# A minibinder for a Chloroflexota integrase

Target integrase: MYIRWVVRRHKNAEIANTNFHDAYLVESYRDERGQPRQRTIAYLGNIRQIGDEFPTIERELFLLRADRILESLPDLTESDRQEAREALRRKVPPLTRDEVIRAFTANLTWYRQWLEQNGCPLNDDELLSIVRTTRSGLEPI

Starting binder: DDFDFEYMLLFIFMFYFMQKAAKKIAKNGGGSEEKRKKIIEILKKAVSEAIEMFEEYIRRMRRRQ

Predicted starting complex, target first:
Amino acid sequence: MYIRWVVRRHKNAEIANTNFHDAYLVESYRDERGQPRQRTIAYLGNIRQIGDEFPTIERELFLLRADRILESLPDLTESDRQEAREALRRKVPPLTRDEVIRAFTANLTWYRQWLEQNGCPLNDDELLSIVRTTRSGLEPI
Amino acid sequence: DDFDFEYMLLFIFMFYFMQKAAKKIAKNGGGSEEKRKKIIEILKKAVSEAIEMFEEYIRRMRRRQ
């Protein structure tokens, strides 16, 4: 089994910096006549590329969603899942610590501005309470 | 391993889902109480989705160890 990437590109020279990448889990087999064929086992999701980079938050969400799909497939071995994870991460790397810190700071700024414009849907204490309550309910390992 | 790092990652997921939801309603003008209630429901849903993703992330990180 392997990951097949389908890349869709903009064809305009002025905007040729945007691509869309779809990830498929694929199995090779031979049909009744011995001809090589491919079968798509699952669609693992997509991610857009802007310039030479994937957006930071979208990288992590893509990896999590793809992994949830891999775990839901009963016919895969854990070795198959691990090979697929490594292939996905080679193309779409996880966030680094510095990237997480920068994204958090920028998003917090956006959140505060949005609250000012729209009249305070959740205050900081309500948000923290929801987070803490849900985290204390996380499944044991 | 760092509690602050994991906490920041959870908030990044929360803010991402909030931003996606906010685009759908940001230009609907003026309703007072109805708009506020709708915004709160969207935020609660976004928080819930983010927590599910974060729980999955933590579960997978511990399984790999």

Every structure here is computed, and every outcome is a prediction of binding rather than a measurement.

## The binder's two helices

Q: What does K35→L, in the binder's helix 2, do?

A: The mutant scores below the starting design, which remains the incumbent. Neither has a reliable modelled pose, so contacts cannot explain the difference.

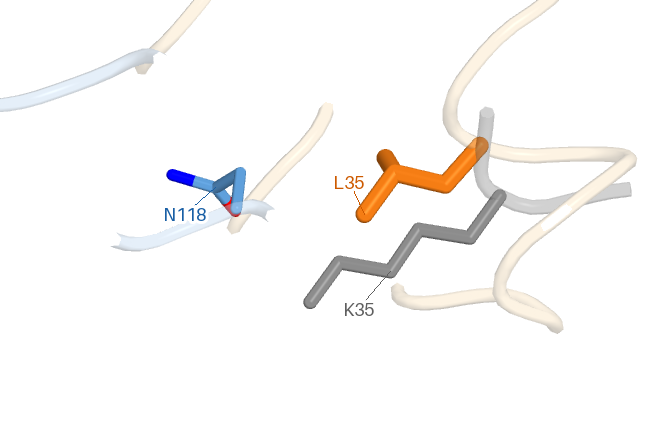
K35→L beside target N118, with the old side chain gray, the new one orange and target residues blue. Here and below, any dashes link polar atoms that lie close in one sampled model; the text counts only contacts that most of the models share.

Q: And Q19→I, in helix 1?

A: This too scores below the start and is dropped. The model still cannot place the binder with confidence.

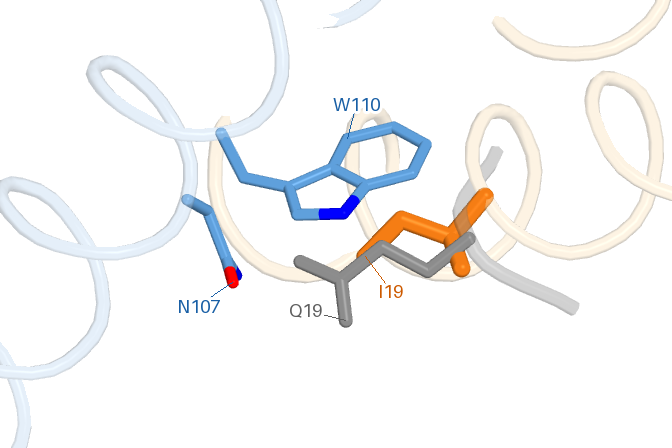
Q19→I with target N107 and W110.

Q: How does Y7→E/I12→N, both in helix 1, fare?

A: It scores far above the start and becomes the incumbent. A defined pose appears, with binder E7 forming a salt bridge to target R132. Binder N12 nestles against target I57, A103 and F104, hydrogen bonding to N107 and the backbone of V100 and F104. An amide can satisfy polar groups that isoleucine cannot, which may anchor the helix, though neither edit is tested alone.

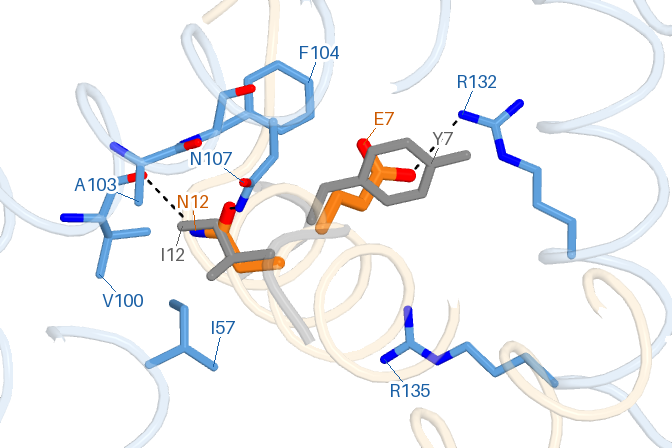
Y7→E/I12→N with target I57, V100, A103, F104, N107, R132 and R135.

## Helix 1 and the binder's C-terminal end

Q: What happens with F15→Y/R60→E/R64→W, spanning helix 1, helix 2 and the tail?

A: The mutant falls below the incumbent. Both binder arginines lose salt bridges to target D67, and the new glutamate faces like charges at D67 and E71. The tryptophan finds other contacts, while the tyrosine leaves target F104 and L108 for W110. Charge repulsion or disturbed packing could each be responsible.

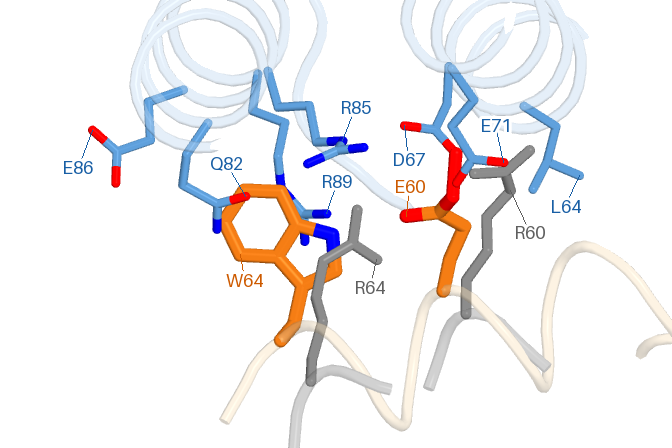
R60→E/R64→W with target L64, D67, E71, R85 and R89.

Q: What about Q19→M/E55→M, one edit in each helix?

A: It scores level with the incumbent and is not kept. Binder M19 still touches target N107 and W110 but lacks glutamine's hydrogen bond to N107. Binder M55 reaches target L138, where glutamate only grazed R135. The changes may be minor, or may cancel.

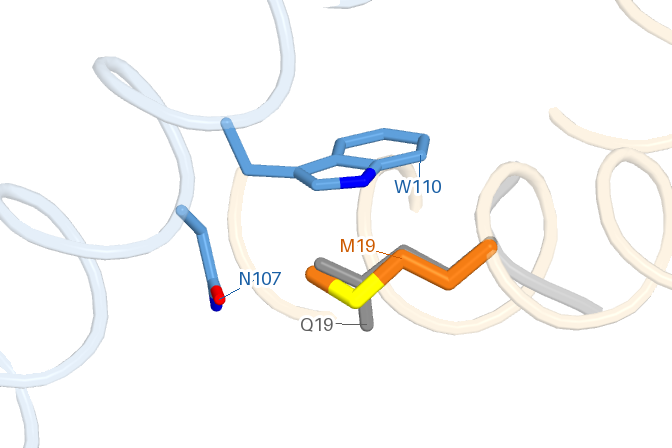
Q19→M with target N107 and W110.

Q: How does Y16→F, in helix 1, compare?

A: It roughly ties, so tyrosine stays. Either ring lies against target I57, E58 and L61, suggesting that the hydroxyl adds little.

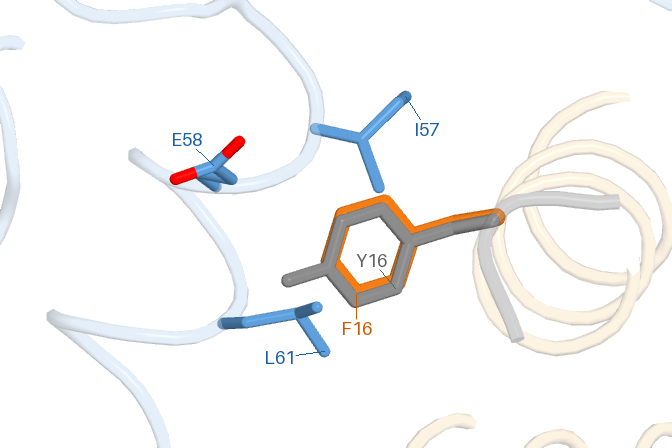
Y16→F with target I57, E58 and L61.

## Around the binder's first helix

Q: What comes of L9→V?

A: The mutant scores above the incumbent and replaces it. Both side chains touch target V100, but salt bridges appear elsewhere, from binder E52 to target R68 and binder R63 to target D67. The shorter side chain may let the binder settle differently.

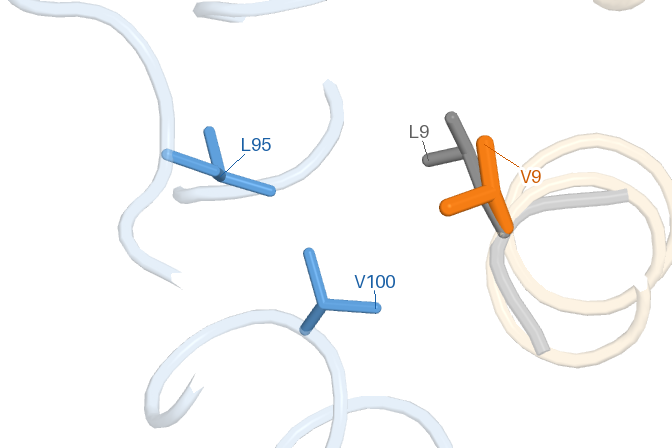
L9→V with target L95 and V100.

Q: And V9→F/Q19→I?

A: It lands far below the incumbent. Binder F9 touches target E60 as well as V100, while I19 keeps target W110 but loses the hydrogen bond to N107. Binder L10, F17 and M18 also lose contacts. A bulky ring might displace the helix, but Q19→I has scored lower before and may share the blame.

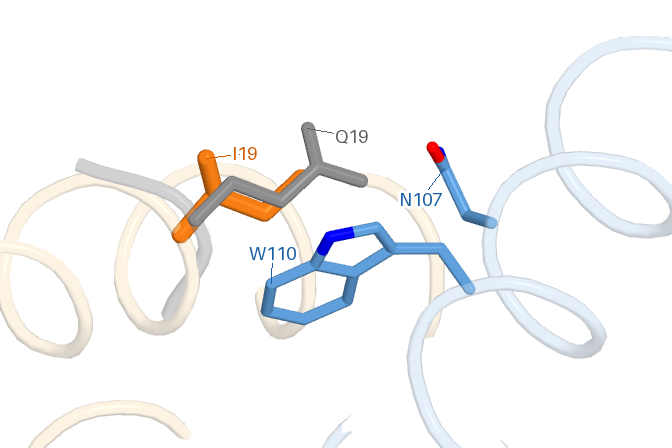
Q19→I with target N107 and W110.

Q: Where does F11→M/I51→V/R60→W, across both helices, land?

A: Below the incumbent. Binder M11 keeps target F104, L127 and V131 but loses L128, and the smaller V51 no longer reaches target L138. Binder W60 gives up arginine's salt bridges to target D67 and E71. Both mutants lacking that arginine score lower, hinting that its charge matters, though both carry other edits.

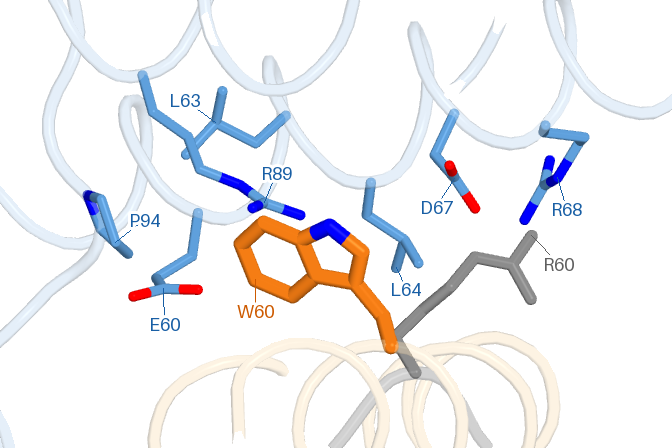
R60→W with target E60, L63, L64 and D67.

Q: What does L10→E/F17→L/I42→K, again in both helices, do?

A: It scores far below the incumbent. Binder E10 trades leucine's contact with target V131 for a salt bridge to R135. Binder L17 loses target L61, and K42 loses target W114. The new ion pair apparently cannot repay the lost hydrophobic packing.

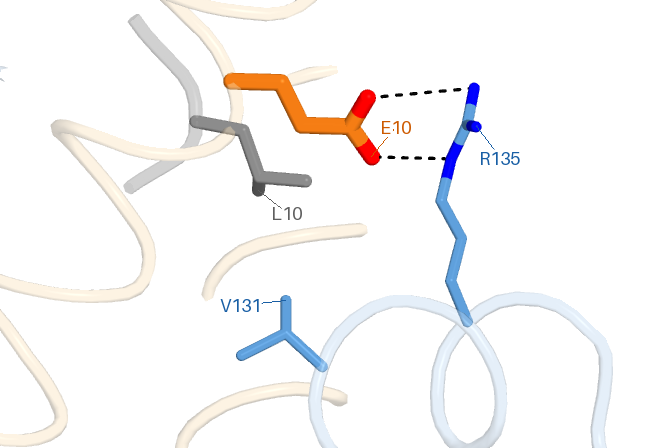
L10→E with target V131 and R135.

## The target's aromatic patch and its L61–L64 surface

Q: How does F5→Y/M18→F in helix 1, with E56→L in helix 2, fare?

A: Scoring above the incumbent, it takes over. Binder Y5 keeps target R97 and V100. Binder F18 meets target W110, Y111 and W114 as methionine did, and a ring plausibly suits these aromatic neighbours. Binder L56 loses a salt bridge to target R68 but still touches it and adds L64. Elsewhere, binder K35 gains a hydrogen bond to target N118, and I25 replaces I42 against target W114. No edit can be credited alone.

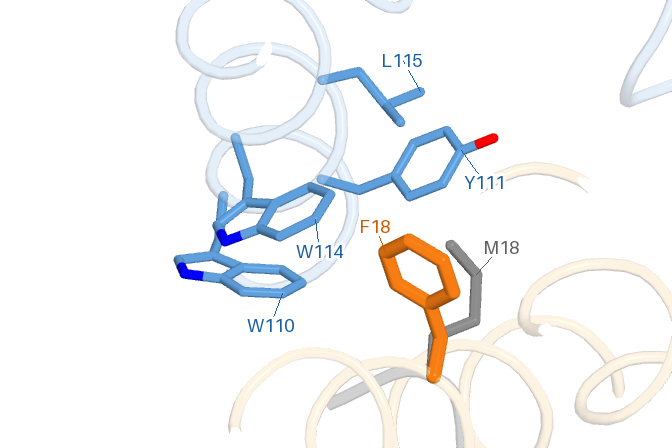
M18→F with target W110, Y111, W114 and L115.

Q: What follows from F13→V, in helix 1?

A: The mutant drops far below the incumbent. Phenylalanine spans target E60, L61 and L64, whereas valine reaches only L61, and binder L56 also loses target L64. Valine seems too small to cover this surface.

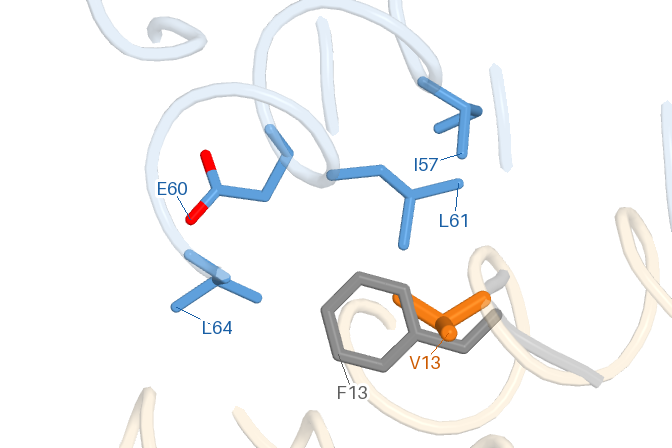
F13→V with target I57, E60, L61 and L64.

## Along the contact face of helix 1

Q: What about E7→Q?

A: It scores about even with the incumbent, and E7 stays. Neither residue holds a steady target contact, so the earlier bridge to target R132 looks dispensable by now. This hints that N12 matters more in the pair that came in together.

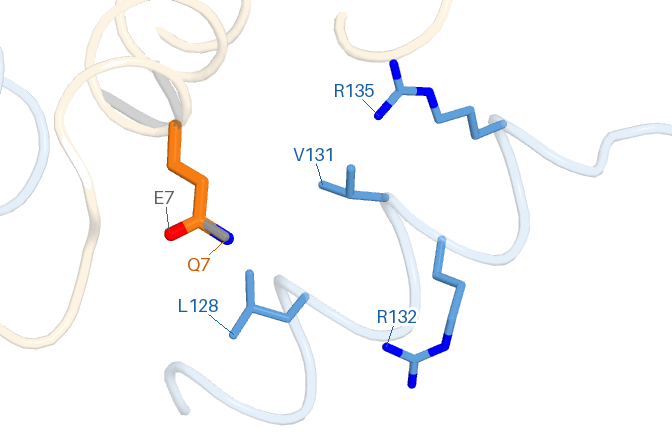
E7→Q with target L128, V131, R132 and R135.

Q: And F13→S?

A: It comes in far below the incumbent. Serine only brushes target L61 and leaves E60 and L64. With both a small polar and a small nonpolar replacement faring badly, the ring's reach appears to matter.

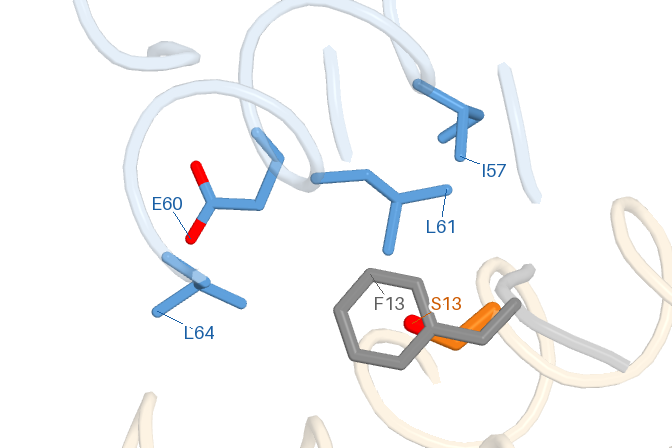
F13→S with target I57, E60, L61 and L64.

Q: How does F15→A/F17→Y, with F54→A in helix 2, compare?

A: It scores below the incumbent. Binder A15 loses target F104 and L108, and Y17 swaps packing on target L61 for a hydrogen bond to R65. Binder position 54 has no lasting target contact either way, while L56 loses target L64 and R68. Reduced hydrophobic packing is a likely cause, though it cannot be pinned on one edit.

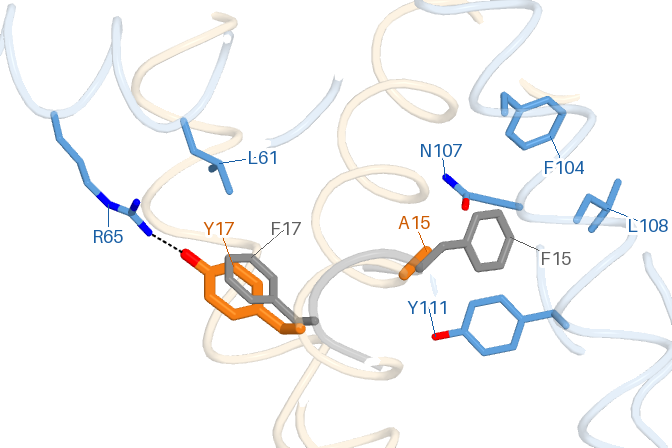
F15→A/F17→Y with target L61, R65, F104, N107, L108 and Y111.

Q: What does F13→W, with K35→S in helix 2, do?

A: The mutant scores below the incumbent, which stands. Tryptophan retains target E60, L61 and L64, perhaps explaining why the drop is milder than with valine or serine. Binder S35 loses lysine's hydrogen bond to target N118, while I25 loses target W114 and L56 loses target L64. Either edit could account for the decline.

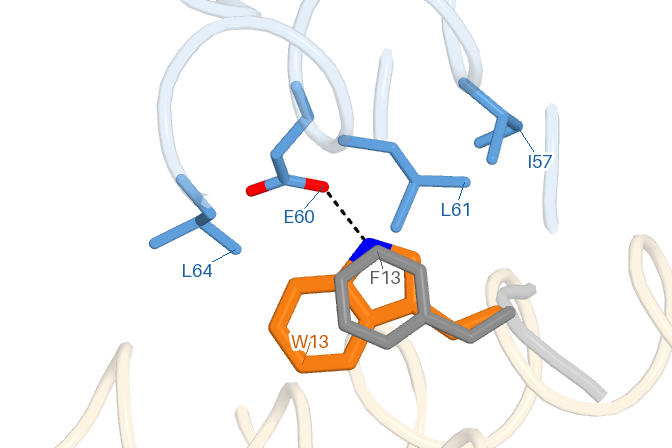
F13→W with target I57, E60, L61 and L64.

## The whole interface

The best design carries F5→Y/Y7→E/L9→V/I12→N/M18→F/E56→L and scores far above the start, with a confidently predicted interface.

Final binder: DDFDYEEMVLFNFMFYFFQKAAKKIAKNGGGSEEKRKKIIEILKKAVSEAIEMFELYIRRMRRRQ

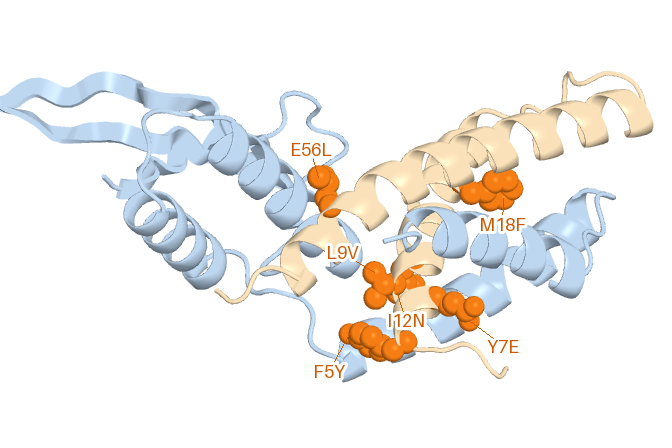
The final complex, target pale blue and binder pale orange, with side chains that differ from the start as orange spheres.

The predictions favor a largely aromatic face on binder helix 1. The clearest case is F13, spanning target E60, L61 and L64. With less direct evidence, they favor binder F11 and F15 around target F104, F17 on target L61, and F18 among target W110, Y111 and W114. Either phenylalanine or tyrosine serves at binder position 16.

Within this face, the best design has a small amide, N12, hydrogen bonding to target N107 and nearby backbone, and a compact valine at binder position 9. Helix 2 contributes hydrophobic L56 against target L64 and K35 beside target N118, while binder R60 and R63 meet the target's acidic E60, D67 and E71.

The predictions argue against shrinking binder position 13 or placing isoleucine at 19. More tentatively, they disfavor bulk at 9, removing the positive charge at 60, and trading hydrophobic packing for isolated polar contacts.